Side-chain replacements in a minibinder against Ferredoxin 1

The target is Ferredoxin 1: MTFVVTDNCIKCKYTDCVEVCPVDCFYEGPNFLVIHPDECIDCALCEPECPAQAIFSEDEVPEDQQEFIELNADLAEVWPNITEKKDALADAEEWDGVKDKLQYLER

The starting binder is: GSEERRRIMRKYREKIESLERKPSNEEMIEKMLIKLEIMEEGGFDMEIAEELIELAMIVLLQDEDEEVRELMKEVLADFMRMYKAERRANQ

Modelled complex:
Amino acid sequence: MTFVVTDNCIKCKYTDCVEVCPVDCFYEGPNFLVIHPDECIDCALCEPECPAQAIFSEDEVPEDQQEFIELNADLAEVWPNITEKKDALADAEEWDGVKDKLQYLER
Amino acid sequence: GSEERRRIMRKYREKIESLERKPSNEEMIEKMLIKLEIMEEGGFDMEIAEELIELAMIVLLQDEDEEVRELMKEVLADFMRMYKAERRANQ
Repeated sequence: MTFVVTDNCIKCKYTDCVEVCPVDCFYEGPNFLVIHPDECIDCALCEPECPAQAIFSEDEVPEDQQEFIELNADLAEVWPNITEKKDALADAEEWDGVKDKLQYLER
Repeated sequence: GSEERRRIMRKYREKIESLERKPSNEEMIEKMLIKLEIMEEGGFDMEIAEELIELAMIVLLQDEDEEVRELMKEVLADFMRMYKAERRANQ
């Protein structure tokens, strides 16, 4: 079982989750974070730390966001590892809560 | 600062000491208590903190007692923050 970063993280990228991950299984793109499903130990520490409430246990990912499960796995193979918290994106508060942001994902 | 870190170590030492011991977790709990006591007296140490984090992860993944699991999550979150802050300071 793993955790999955979903839609609301796009264009926010708060990175609070990274600070508490004991196995450093987060990988970063320009405006999104992903979790490597094989490195994740299912500890759930990251979920309550996300200000955007964008992280779910795989079993709890919303029905309309299921594509993020495979997206996390795929991007974790090509994006660089992030091990330290960074400042959120400049417009994070503006984008927080905006729906259907997959179209804005930067690879 | 160092005074806040000692208060955190004392808090978790006291909470962990109060846990009901079981054959399945007794050894791990005692090892965690020793590491917390060392750091409470001598201050934060990255190697000892890393060992404590590893013990807390093992207990979290093994133990089905919700009280134990929730305490391990609190320990892990606070010590990961301290560990990563110290790691940044040393770079």

Every structure and outcome here comes from a computer prediction, with nothing measured in a lab.

The first variant, I53F, is a far poorer predicted binder than the starting design, which remains the incumbent (the best design so far). Position 53 lies in binder helix 3, and neither isoleucine nor phenylalanine keeps up a contact with the target there. Elsewhere, binder L60 loses target C43, binder M57 picks it up, and binder R81 gains a salt bridge to target E19. The larger ring may disturb how the helix sits, but these shifts do not explain so large a drop.

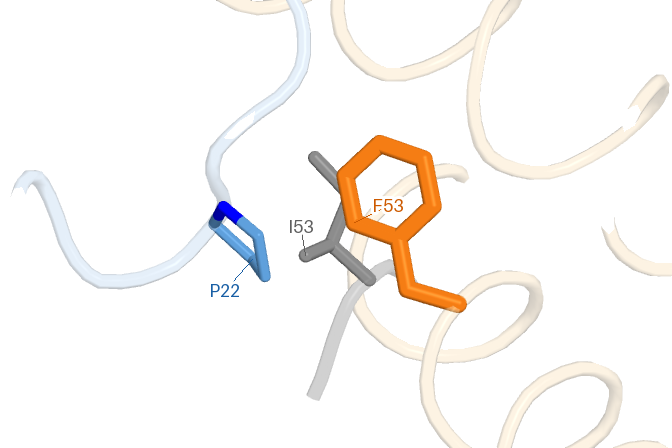
I53F near target P22, with the old side chain in gray, the new one in orange and the target in blue. Throughout, dashed lines are the polar contacts of just the one model drawn; the text counts only contacts that most of the models share.

With M57R/K73V, the modelled interaction gets much weaker. In the incumbent, M57 on helix 3 rests against target P22 and I41, while K73 on helix 4 leans on target L45. The variant cannot be placed on the target with confidence. Arginine would bring a charge to a nonpolar patch and valine has much less reach than lysine, so either replacement could be responsible.

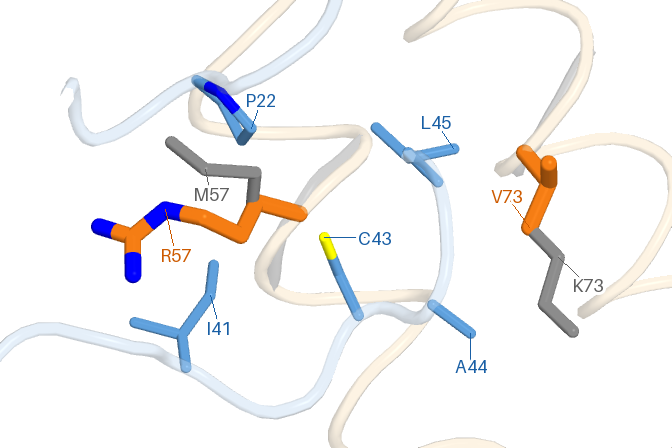
M57R/K73V laid onto the incumbent's pose, with target P22, I41, C43 and L45.

L76M/M80W is predicted to diminish binding sharply. Both positions are on binder helix 4, where L76 touches target L45 and M80 lies against target V20 and P22. No reliable bound arrangement emerges for the variant. Both new side chains are still hydrophobic, which points to shape as the problem. The bulky tryptophan is a plausible suspect, though its effect cannot be separated from that of L76M.

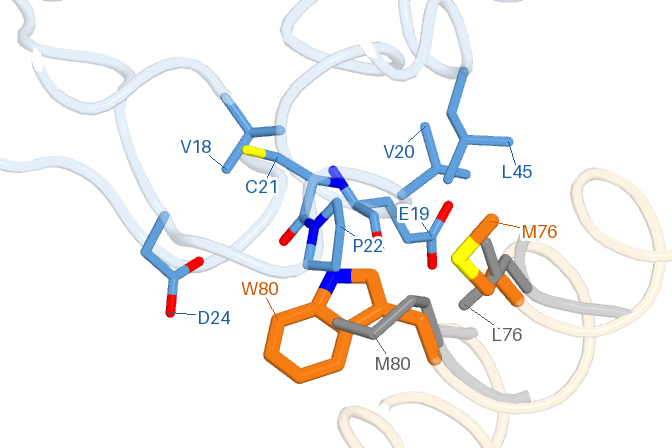
L76M/M80W superimposed on the incumbent's pose, with target V20, C21, P22 and L45.

M9L/L61F is a better predicted binder and becomes the incumbent. Binder position 9, in helix 1, makes no lasting target contact before or after. On helix 3, L61 only grazes target I41, whereas F61 lies against target I41, D42 and C43, although binder L60 gives up its own contact with C43. The broad ring probably helps by covering more of this target loop, but a contribution from M9L within the binder cannot be excluded.

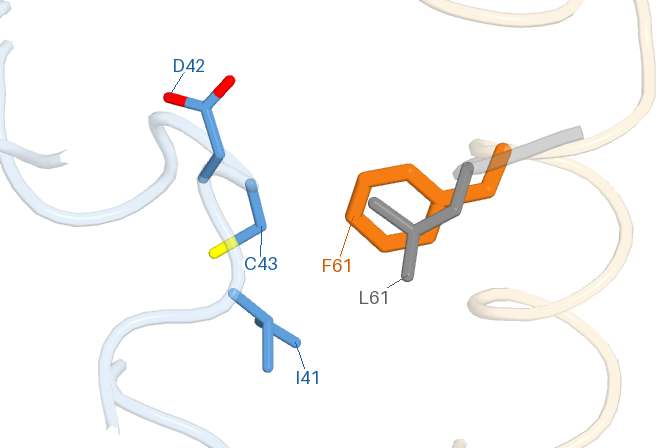
L61F beside target I41, D42 and C43.

M80L, made on this new incumbent, weakens the modelled interaction. Leucine meets target V20 and P22 just as methionine does, so the contact partners alone do not account for the result. Perhaps the long, flexible methionine follows this surface more closely than a shorter, branched side chain can.

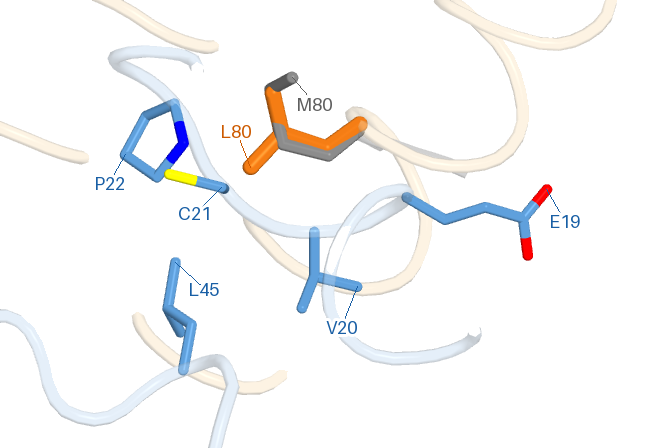
M80L with target E19, V20, C21, P22 and L45.

K84S gives a much poorer predicted binder. K84, on binder helix 4, hydrogen bonds to the target backbone at V18, C21 and T83, lies against target E19 and forms a salt bridge with target D24. With serine, the prediction no longer settles on a trustworthy complex. Lysine carries a positive amino group at the end of a long chain, well suited to a cluster of backbone carbonyls beside an acid, and serine presumably supplies neither the reach nor the charge.

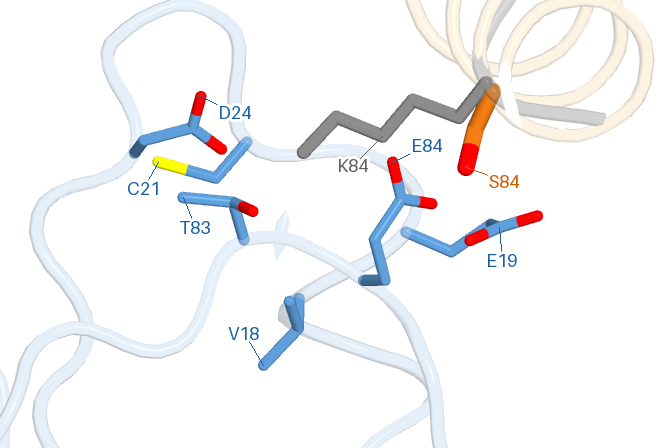
K84S laid onto the incumbent's pose, with target V18, E19, C21, D24 and T83.

K73I leaves predicted binding about the same, so the incumbent keeps its lysine. Both side chains touch target L45, and in the variant binder L60 regains its contact with target C43. This suggests that position 73 works through the hydrocarbon part of its side chain, with little need for the charge.

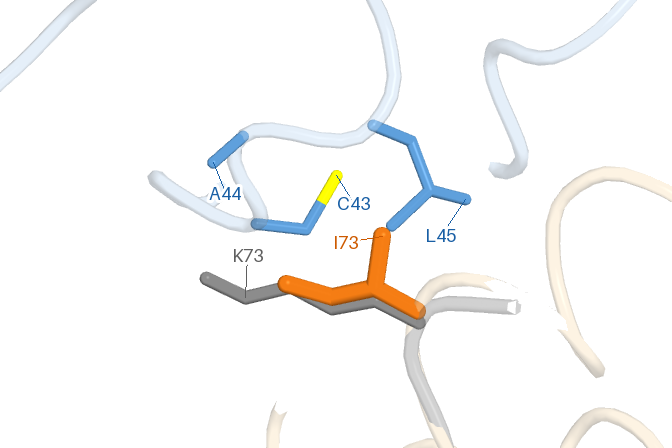
K73I next to target C43, A44 and L45.

For L76F/M80Y, the modelled interaction is far weaker. The incumbent's contacts, L76 with target L45 and M80 with target V20 and P22, give way to a complex too uncertain to interpret. As with L76M/M80W, the blame cannot be divided. Both pairs put an aromatic ring at position 80, however, and together they suggest that this stretch of helix 4 sits too close to the target to accept much extra bulk.

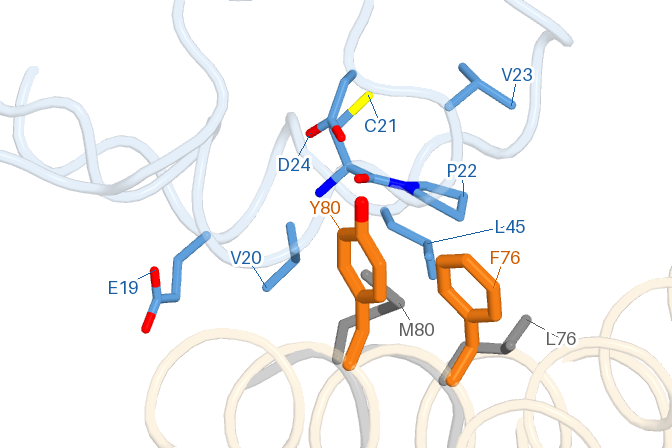
L76F/M80Y overlaid on the incumbent's pose, with target V20, P22, D24 and L45.

M57L is predicted to boost binding and is carried forward with M9L/L61F. Leucine keeps the methionine's partners, target P22 and I41, and binder L60 comes back into contact with target C43. Leucine has fewer rotatable bonds and may offer this nonpolar patch a better-defined surface. The restored L60 contact is unlikely to be the whole explanation, since K73I restores it without any gain. The same swap is unfavorable at position 80, so the choice between methionine and leucine appears to depend on local shape.

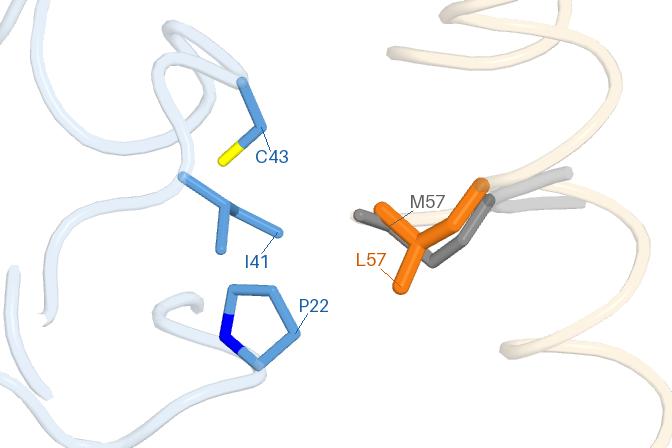
M57L with target P22, I41 and C43.

L60Y makes a poorer predicted binder than the updated incumbent. On helix 3, tyrosine preserves leucine's contact with target C43 and adds a hydrogen bond to that residue's backbone. Meanwhile, near the end of helix 4, binder R88 loses a salt bridge to target E19. Accommodating the ring may shift the binder enough to cost more than the new hydrogen bond returns.

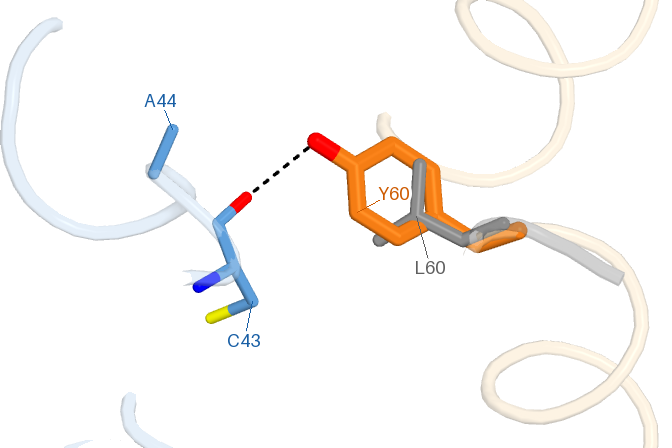
L60Y beside target C43 and A44.

With A77R, the modelled interaction gets stronger, and this variant takes over as incumbent. The small alanine on binder helix 4 hardly reaches target V20, L45 and E49. Arginine lies against all of them and target P48, hydrogen bonds to the target backbone at A44 and L45, and forms a salt bridge with target E49. It seems to fill an underused space, its hydrocarbon stem suiting the nonpolar residues and its charged tip suiting the carbonyls and the acid.

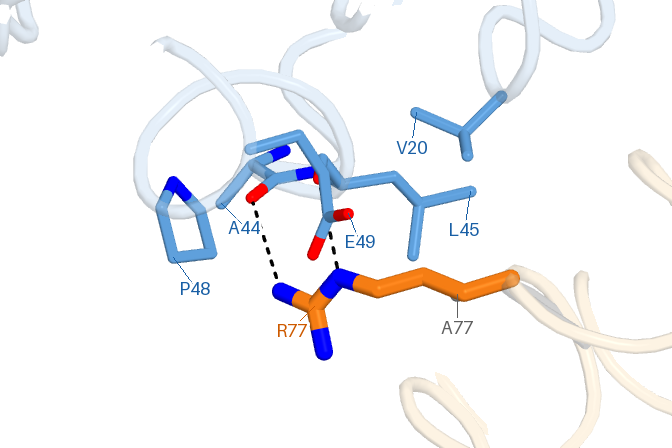
A77R among target V20, A44, L45, P48 and E49.

K84Y is predicted to diminish binding greatly. The variant has no dependable placement, in contrast to the lysine's well-defined bonds to target D24 and the backbone of target V18, C21 and T83. Tyrosine is long and can donate a hydrogen bond, but it is neutral and bulky. With both a small and a large hydroxyl-bearing residue faring badly, the site probably depends on lysine's charged tip.

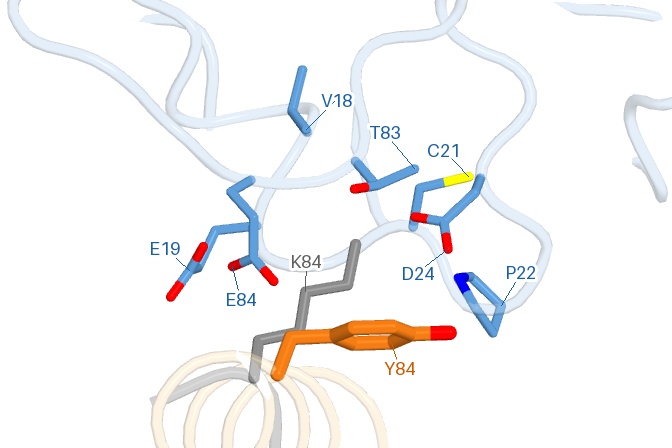
K84Y laid onto the incumbent's pose, with target V18, E19, C21, D24 and T83.

R77K is a poorer predicted binder. Lysine retains the salt bridge with target E49 and still touches target V20 and L45. It loses the contact with target P48 and the backbone hydrogen bonds to target A44 and L45, and binder L60 comes away from target C43. Positive charge therefore seems to be only part of what arginine offers, since its flat guanidinium group can donate hydrogen bonds over a wider span.

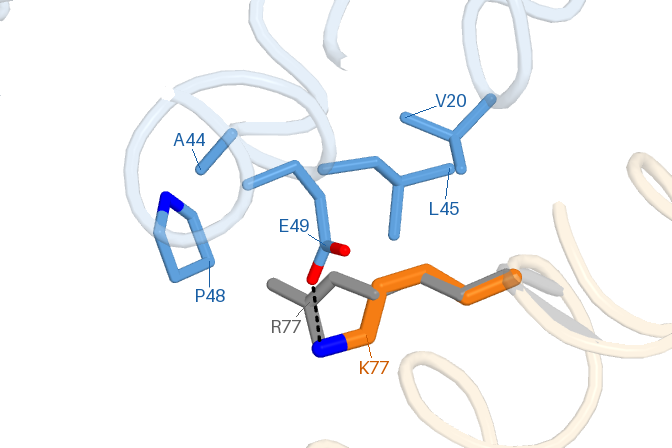
R77K with target V20, A44, L45, P48 and E49.

L57Y makes the modelled interaction much weaker. Tyrosine touches more of the target than leucine does, adding C43 and L45 to P22 and I41. However, binder L60 loses target C43, and binder R77 loses its hydrogen bond to the backbone of target A44. The ring likely crowds its neighbors out of position, a reminder to judge a replacement by what happens across the whole interface.

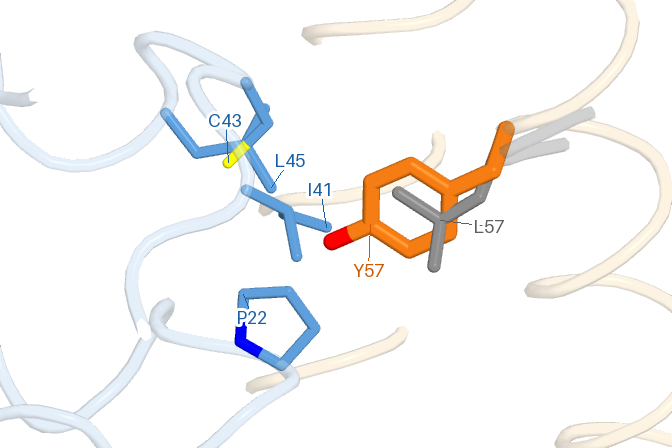
L57Y against target P22, I41, C43 and L45.

L57K/R77A is a far poorer predicted binder, and how it would sit on the target is unclear. It puts a charge where binder L57 meets target P22 and I41, and it removes the arginine's network around target A44, L45 and E49. Earlier incumbents form a modelled complex with alanine at 77, which casts suspicion on L57K, as does the result for M57R/K73V. Still, neither variant tests a charge at 57 by itself.

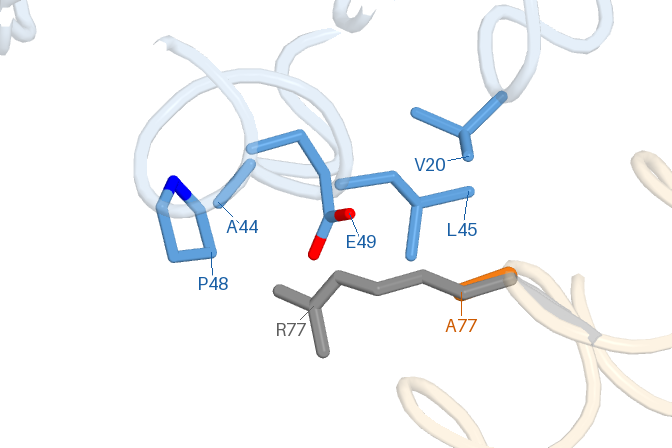
R77A from L57K/R77A, overlaid on the incumbent's pose, with target V20, A44, L45, P48 and E49.

K73V on its own is predicted to diminish binding substantially. Valine still touches target L45, but binder L60 loses target C43, and binder R77 loses both its contact with target V20 and its hydrogen bond to target A44. Isoleucine is also uncharged and branched near the backbone, yet is tolerated here, so valine's shorter reach is a likelier cause. The comparison is imperfect, because K73I is made on an incumbent without L57 and R77.

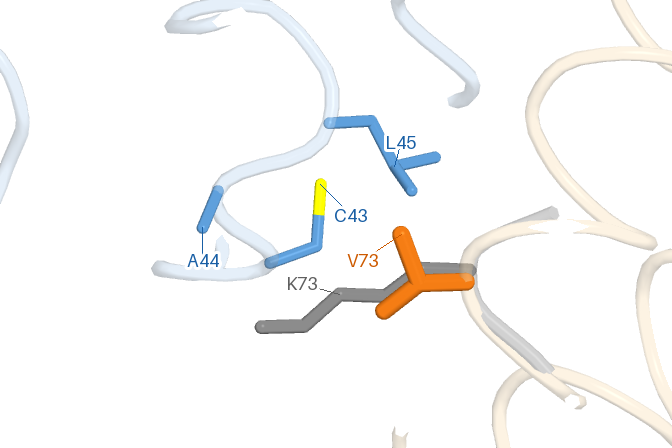
K73V next to target C43, A44 and L45.

With M80G, the modelled interaction gets far weaker, and no credible docked arrangement remains. Glycine removes the side chain that covers target V20 and P22, and it also tends to destabilize helices. Either effect could matter here, and the incumbent keeps its methionine.

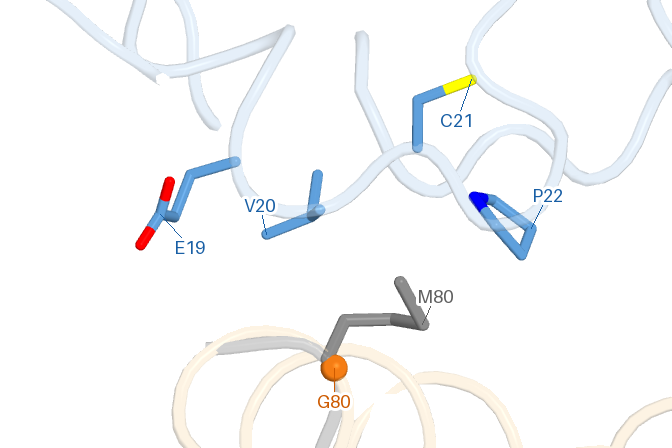
M80G superimposed on the incumbent's pose, with target E19, V20, C21 and P22.

The best design overall carries M9L/M57L/L61F/A77R. It is a far better predicted binder than the starting design, and its interface is modelled with confidence.

Its sequence is: GSEERRRILRKYREKIESLERKPSNEEMIEKMLIKLEIMEEGGFDMEIAEELIELALIVLFQDEDEEVRELMKEVLRDFMRMYKAERRANQ

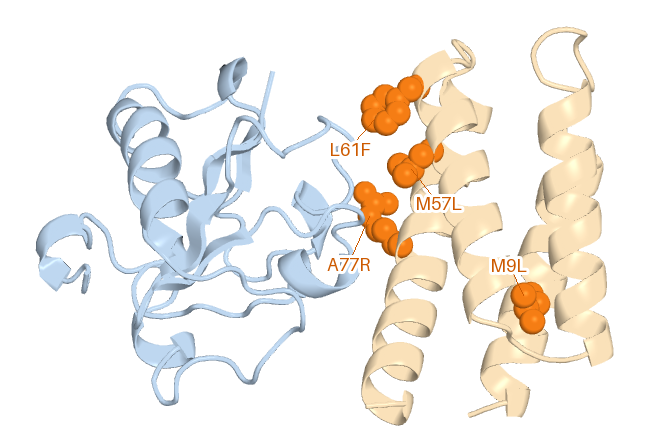
The whole final complex, with the target in pale blue, the binder in pale orange and the side chains that differ from the start as orange spheres.

Against this target, the predictions favor a closely fitted hydrophobic patch on binder helices 3 and 4, together with long, positive side chains that reach the target's acids and exposed backbone. On helix 3, that means leucine at 57 for target P22 and I41, leucine at 60 for target C43, and probably phenylalanine at 61 across target I41 to C43. On helix 4, it means methionine at 80 over target V20 and P22, with L76 and K73 against target L45. Isoleucine may also serve at 73.

Among the polar contacts, the predictions favor arginine at binder position 77 and lysine at 84, each combining a salt bridge (to target E49 and D24, respectively) with hydrogen bonds to the target backbone. Binder R81, R87 and R88 add modelled salt bridges to target E49, E84 and E19, though no variant tests their importance.

The predictions argue against phenylalanine at binder position 53, tyrosine at 57 or 60, valine at 73, added bulk at 76 and 80 together, and probably a positive charge at 57. They also disfavor every replacement tried for R77, M80 and K84, even ones as conservative as R77K and M80L.